User: The target is UPF0235 protein CU100_00970 from Phyllobacterium.

Target sequence: MALWFREELDGIILFVRLTPRSAKDAIKGIKAAESGRYHLQVRVRAVPEDGKANLALVRLLSKWLDVAVRDMTIVSGATSRLKHIKISGDAEELALKLAALAPPET

Starting nanobody, numbered sequentially along the chain: QVQLQESGGGLVQAGGSLRLSCAASGSTSSIWLMGWYRQAPGKEREFVAAITSSGRTRYADSVKGRFTISRDNAKNTVYLQMNSLKPEDTAVYYCAVGTGNSRLFSYWGQGTQVTVSS

Predicted complex (target, then binder):
Amino acid sequence: MALWFREELDGIILFVRLTPRSAKDAIKGIKAAESGRYHLQVRVRAVPEDGKANLALVRLLSKWLDVAVRDMTIVSGATSRLKHIKISGDAEELALKLAALAPPET
Amino acid sequence: QVQLQESGGGLVQAGGSLRLSCAASGSTSSIWLMGWYRQAPGKEREFVAAITSSGRTRYADSVKGRFTISRDNAKNTVYLQMNSLKPEDTAVYYCAVGTGNSRLFSYWGQGTQVTVSS
């Protein structure tokens, strides 16, 4: 079972593992951490300093989901590679977007 | 726990139609999201269509206008009406169900084969 997001009343919480200083900005897939929790693997070119990688992450997700940057907030893990990102909006519409866009597990 | 039973697959000529069904049983009161994925030999499993408990739908571009997803909430059953079938629609079709709160899809069917001959 893959648990990489959570529904909330006014949106979703996305569970992300961020890899900064990568060659390209990319969304790579869903993998389990050692804890057994799953995370969306995201790579950004930005360095992990002064919020630069966090901004790059939010901009990449904004384009990927077609959701405004202002509707995204890092609610956990601002200084960690393992992050929870609140995406505000209609949870059903967001879930349908994720179903169509998320890399399938193999 | 949710159990899924798929039906309706088979062999059909190009241009034909099939209707897939997937009945969910067990702890079904929290079923929020139901959907269909497919996997052709040598390819990755791909999204086909999904439907929410309120009836909102989304389709892969490759099936828009040809496939219709629907659900019967009283029966906890999701359907895929597949019209104007093409050989490239040949795949194993998987039913998937999400119960909300913490997962997109938590339960998967065993799959049903759809083969479209030219």

All structures and binding outcomes here are computational predictions, and none has been measured.

What does p.Leu104Arg do in the binder's CDR3?

Expert: Leu104 starts against the target's Phe5, Ala95 and Leu98. The variant is predicted to bind better and becomes the baseline. The pose shifts, and Arg104 lies against target Ile30 and forms a salt bridge with Glu105. That charge pair probably helps, although other contacts rearrange too.

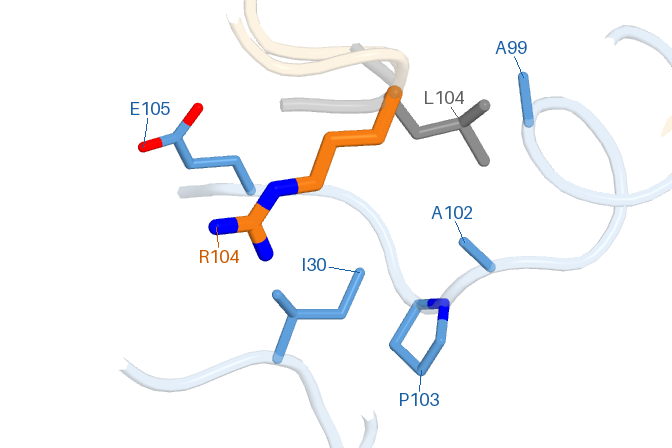
The p.Leu104Arg site, old binder overlaid on the new pose, with the old side chain gray, the new one orange and target residues, including Ile30 and Glu105, blue. These views use one predicted model apiece and draw its polar contacts as dashes; some don't hold up in repeat predictions, and the text doesn't count them.

User: What about p.Thr52Phe in CDR2?

Expert: Thr52 rests on Leu96 in a target helix. Predicted binding is greatly reduced, so threonine stays. The model finds no reliable pose, perhaps because a rigid ring is too bulky to fit beside the helix.

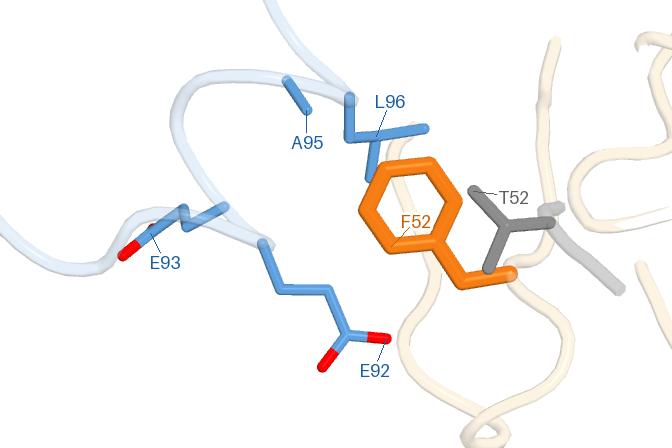
The p.Thr52Phe site beside target Glu92, Ala95 and Leu96.

User: And p.Thr52Leu + p.Asn101Asp?

Expert: Thr52 touches target Leu96, while Asn101 in CDR3 makes backbone-to-backbone hydrogen bonds with target Ala2 and Leu3. This variant ranks higher, and both mutations carry forward. Leu52 reaches target Glu92 as well as Leu96, and Asp101 keeps the backbone bonds while adding contact with target Met1. Fuller packing may explain the gain, but neither mutation can be credited alone.

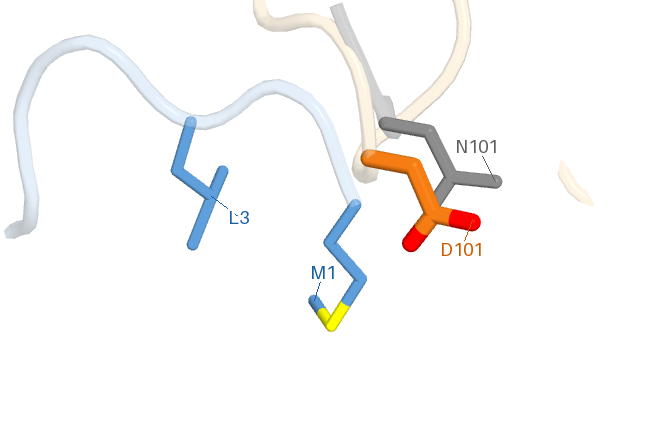
The p.Asn101Asp site with target Met1 and Leu3.

User: How does p.Arg58Leu + p.Arg104Leu fare?

Expert: Arg58 in CDR2 lies along target Leu96 and Lys97, close to the lysine's like charge, and Arg104 meets target Ile30 and Glu105. The variant is expected to be a weaker binder and is dropped. Leu58 retains both neighbors, while Leu104 touches target Trp4 and Ile30. The salt bridge and binder Asp101's backbone bonds disappear, which may outweigh any relief of repulsion.

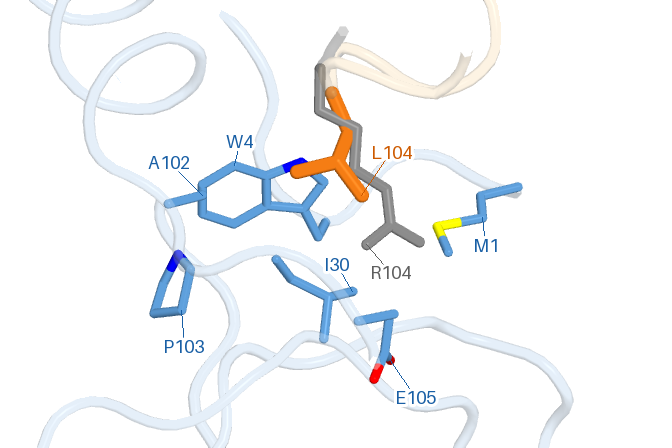
The p.Arg104Leu site among target Trp4, Ile30 and Glu105.

User: What happens with p.Asp101Val + p.Ser102Tyr?

Expert: Asp101 touches target Met1 and bonds to the backbone of Ala2 and Leu3; binder Ser102 has a backbone hydrogen bond to target Trp4. The pair ranks lower, leaving the baseline in place. Tyr102 keeps its bond and meets target Ala2, but Val101 only grazes its former backbone partners. Either side chain might disturb the loop shape that aligns the two backbones.

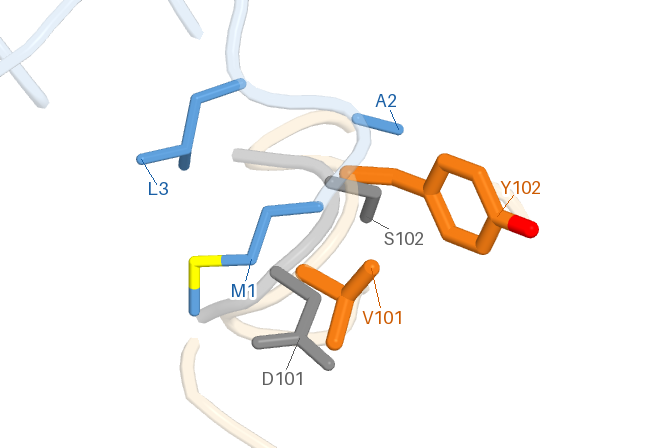
The p.Asp101Val + p.Ser102Tyr sites near target Met1, Ala2 and Leu3.

User: And p.Arg104Tyr + p.Phe105Ile?

Expert: Arg104 contacts target Ile30 and Glu105, whereas binder Phe105 just brushes target Ala99 and Glu105. Predicted binding is reduced, and neither mutation is kept. Tyr104 touches target Trp4 and hydrogen bonds to Glu105's backbone, while Ile105 has no consistent partner. Losing the salt bridge is a plausible cost, though the two effects are not separated.

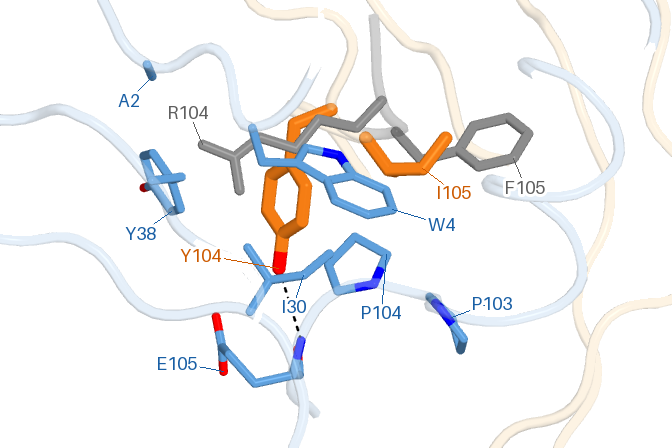
The p.Arg104Tyr + p.Phe105Ile sites, old binder overlaid on the new pose, with target Trp4, Ile30 and Glu105.

User: What does p.Arg104Trp do?

Expert: It replaces the same arginine that meets target Ile30 and Glu105. The variant is predicted to bind far worse, so arginine remains. Trp104 sits against target Trp4 and Ala102, and binder Tyr37 moves its hydrogen bond from the backbone of target Ala100 to Ala99. A large aromatic surface apparently cannot replace the charge pair.

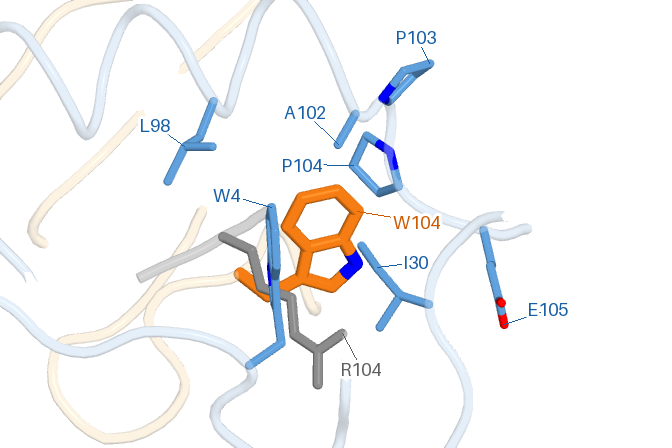
The p.Arg104Trp site, old binder overlaid on the new pose, with target Trp4, Ala102 and Glu105.

User: What about its neighbor, with p.Arg103Met?

Expert: Arg103 lies across the target's Leu3 and Phe5, with a backbone hydrogen bond to Trp4 and a salt bridge to Glu7. By the model, this variant is much less likely to bind, and it is set aside. No dependable pose emerges. Methionine is long and flexible but lacks a polar tip for target Glu7, which may be the problem.

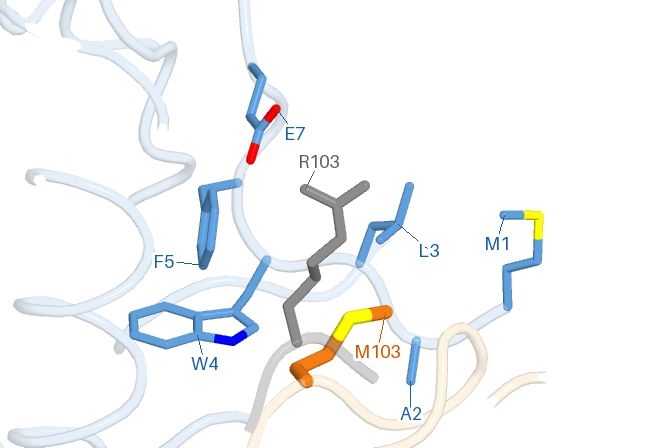
The p.Arg103Met variant overlaid on the earlier pose, with target Leu3, Trp4, Phe5 and Glu7.

User: How about p.Leu52Glu?

Expert: Leu52 sits against target Glu92 and Leu96. The variant ranks far lower and is discarded. Its placement is uncertain, but glutamate would bring a negative charge beside an acid and a hydrophobic side chain, probably a poor match for both.

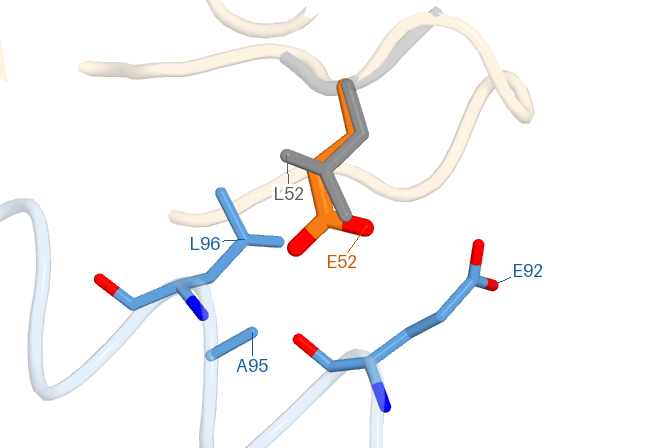
The p.Leu52Glu variant overlaid on the earlier pose, with target Glu92, Ala95 and Leu96.

User: And p.Ser54Pro + p.Arg58Tyr?

Expert: Ser54 hydrogen bonds to target Glu92, and Arg58 runs along target Leu96 and Lys97. Predicted binding is sharply reduced, so the baseline stands. The model cannot place this binder with confidence. Proline removes the hydroxyl and could distort CDR2, or tyrosine could fit poorly; either might be responsible.

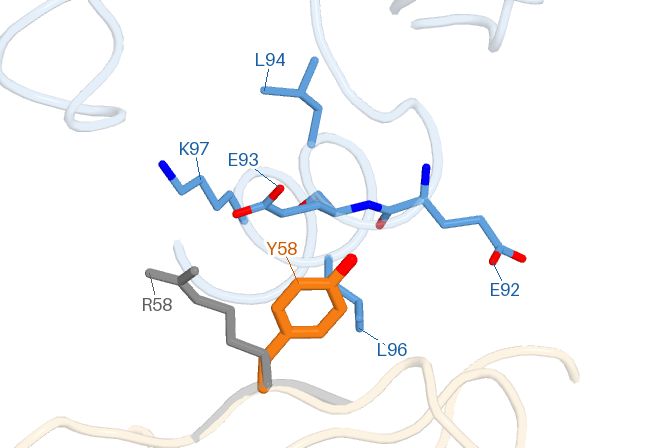
The p.Arg58Tyr site, variant overlaid on the earlier pose, with target Glu93, Leu96 and Lys97.

User: What comes of p.Arg56Glu + p.Phe105Trp?

Expert: Arg56 in CDR2 forms a salt bridge with the target's Asp90 and touches Glu92 and Leu96. Binder Phe105 only skims target Ala99 and Glu105. The variant is expected to be a much weaker binder and is not retained. There is no trustworthy pose to inspect. Reversing a charge beside two target acids is a likely cause, though the larger ring may contribute.

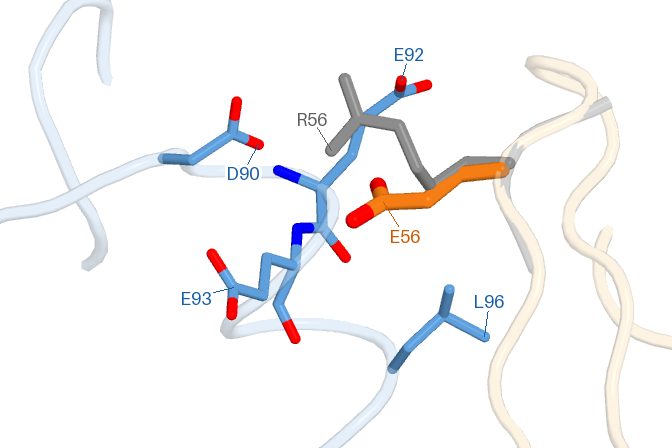
The p.Arg56Glu site, variant overlaid on the earlier pose, with target Asp90, Glu92 and Leu96.

User: What does p.Leu52Phe do on this baseline?

Expert: Leu52 still contacts target Glu92 and Leu96. The variant is predicted to bind far worse, and leucine stays. As with the earlier phenylalanine here, no convincing complex forms, reinforcing the idea that this spot cannot accommodate the ring.

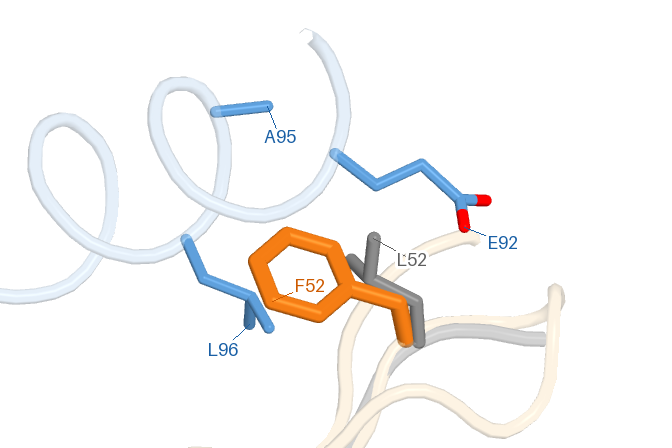
The p.Leu52Phe variant overlaid on the earlier pose, with target Glu92, Ala95 and Leu96.

User: And p.Arg58Leu by itself?

Expert: Arg58 touches target Leu96 and the positively charged Lys97. Predicted binding is improved, making this the baseline. Leu58 keeps both contacts without the like charge, a likely source of the gain, and binder Phe47 now reaches target Leu101. This points to p.Arg104Leu as the liability when the two were combined.

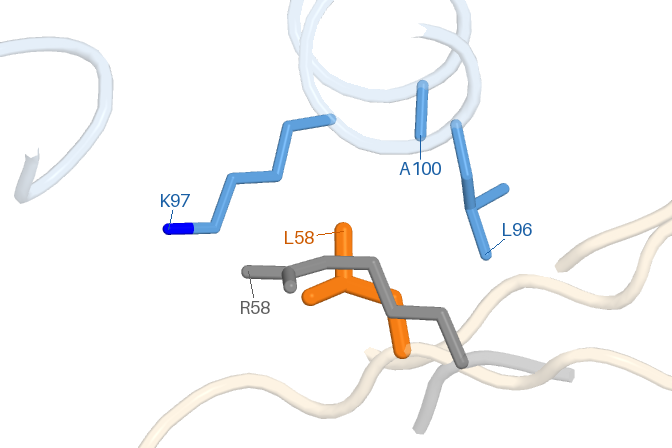
The p.Arg58Leu site beside target Leu96, Lys97 and Ala100.

User: How does p.Gly100Arg + p.Arg103Tyr fare?

Expert: Gly100 in CDR3 scarcely reaches target Leu3. Arg103 contacts target Leu3, Trp4 and Phe5, but shows no salt bridge to Glu7 in this baseline. The variant is expected to be a stronger binder, and both mutations are kept. Arg100 forms a salt bridge with target Glu7, while Tyr103 preserves the old contacts and hydrogen bonds to that same glutamate. Engaging it from both positions may be the benefit, though their shares are unknown.

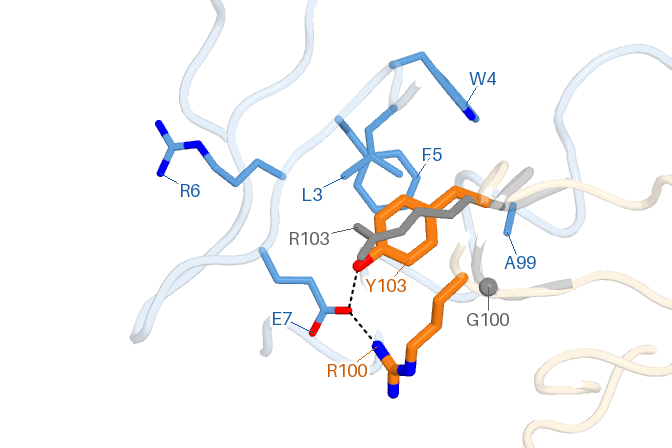
The p.Gly100Arg + p.Arg103Tyr sites with target Leu3, Trp4, Phe5 and Glu7.

User: What about p.Leu52Met?

Expert: Leu52 rests against target Glu92 and Leu96. The variant ranks far lower and is dropped. Met52 touches the same residues, so its own contacts do not explain the result. Elsewhere, binder Tyr37 and Phe47 lose contact with target Pro104 and Leu101, respectively, hinting that leucine's shape helps seat the framework.

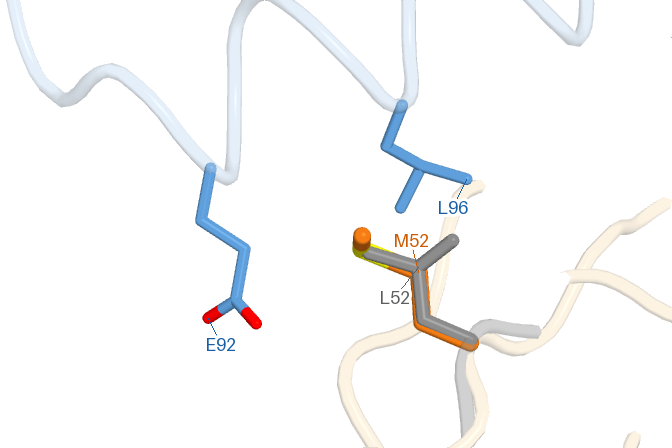
The p.Leu52Met site beside target Glu92 and Leu96.

User: And p.Ala50Val in CDR2?

Expert: Ala50 lightly brushes target Leu96 and Ala100. By the model, the variant is much less likely to bind, so alanine stays. Val50 packs against both, but binder Trp32, Tyr37 and Arg56 lose contact with target Ala99, Pro104 and Leu96, respectively. The extra bulk may wedge the surfaces apart.

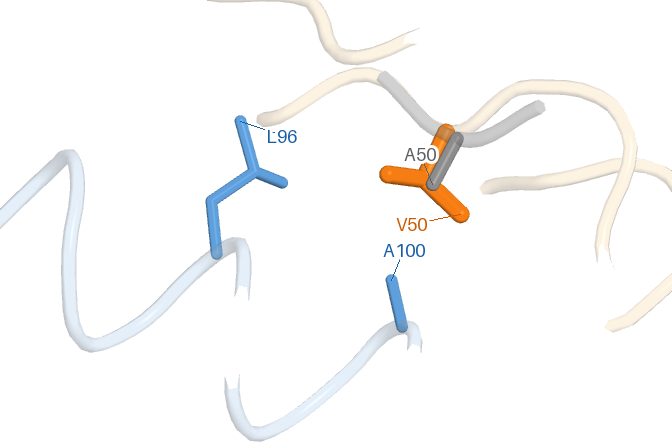
The p.Ala50Val site facing target Leu96 and Ala100.

User: What does p.Arg104Leu do alone?

Expert: Arg104 lies on target Ile30 and pairs with Glu105. Predicted binding is greatly reduced, and the baseline holds. Leu104 touches target Trp4 and Ile30 but cannot form the salt bridge, and binder Trp32 and Leu33 lose contact with target Ala99. As with tyrosine and tryptophan here, the missing positive charge seems the best explanation.

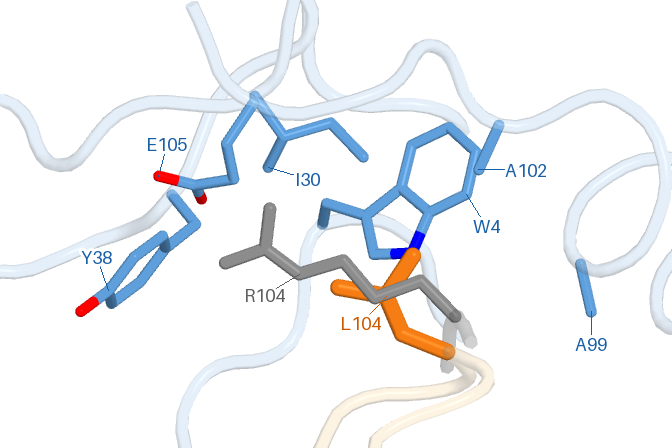
The p.Arg104Leu site with target Trp4, Ile30, Ala99 and Glu105.

User: And p.Leu52Thr + p.Tyr103Arg?

Expert: Leu52 meets target Glu92 and Leu96. Tyr103 covers target Leu3 and Phe5 and bonds to Trp4 and Glu7. The variant is predicted to bind worse and is not adopted. Thr52 retains only target Leu96. Arg103 adds a hydrogen bond to target Phe5's backbone, but misses Glu7, and binder Arg100 loses its salt bridge there too. Losses at either site could account for the decline.

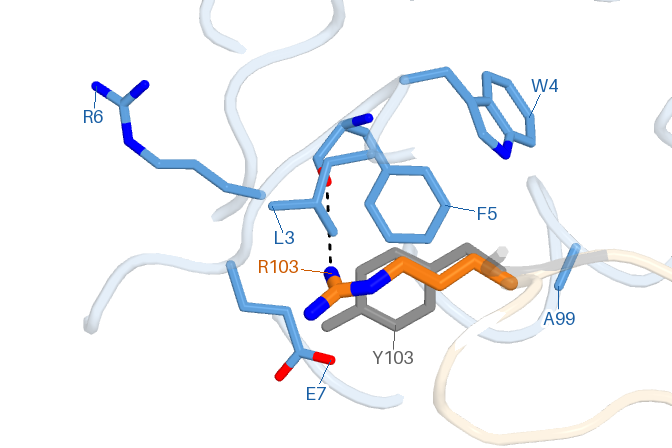
The p.Tyr103Arg site with target Leu3, Trp4, Phe5 and Glu7.

User: Which design ranks highest overall?

Expert: It carries p.Thr52Leu + p.Arg58Leu + p.Gly100Arg + p.Asn101Asp + p.Arg103Tyr + p.Leu104Arg. It is predicted to bind far better than the starting nanobody, with a confidently modelled interface.

Final sequence: QVQLQESGGGLVQAGGSLRLSCAASGSTSSIWLMGWYRQAPGKEREFVAAILSSGRTLYADSVKGRFTISRDNAKNTVYLQMNSLKPEDTAVYYCAVGTRDSYRFSYWGQGTQVTVSS

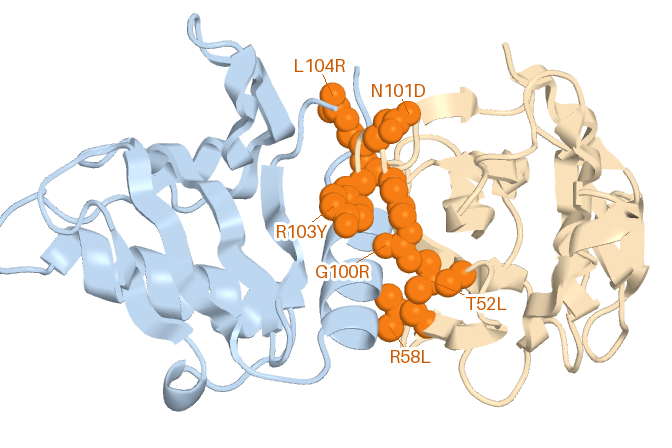
The whole final complex, target pale blue and binder pale orange, with side chains that differ from the start as orange spheres.

User: What does this target want from a binder?

Expert: Along the target helix around Leu96, the predictions favor closely fitted aliphatic side chains: a small alanine at binder position 50 and leucines at 52 and 58. Beside them, binder Ser54 and Arg56 offer a hydroxyl and a positive charge to the acidic patch of target Asp90 and Glu92, though neither is varied alone. Binder Trp32, Leu33, Tyr37, Phe47 and Trp108 cover the target's stretch from Ala95 to Pro104, with alternatives untested.

In CDR3, the clearest preference is arginine at 104, facing target Glu105. The model also favors binder Arg100 and Tyr103 together around target Glu7, and a loop that lets binder positions 101 to 103 make backbone hydrogen bonds with target Ala2 and Trp4.

In the binder, the predictions argue against extra bulk at 50, phenylalanine, methionine or glutamate at 52, a positive charge at 58 beside target Lys97, methionine at 103, and trading the charge at 104 for hydrophobic contact.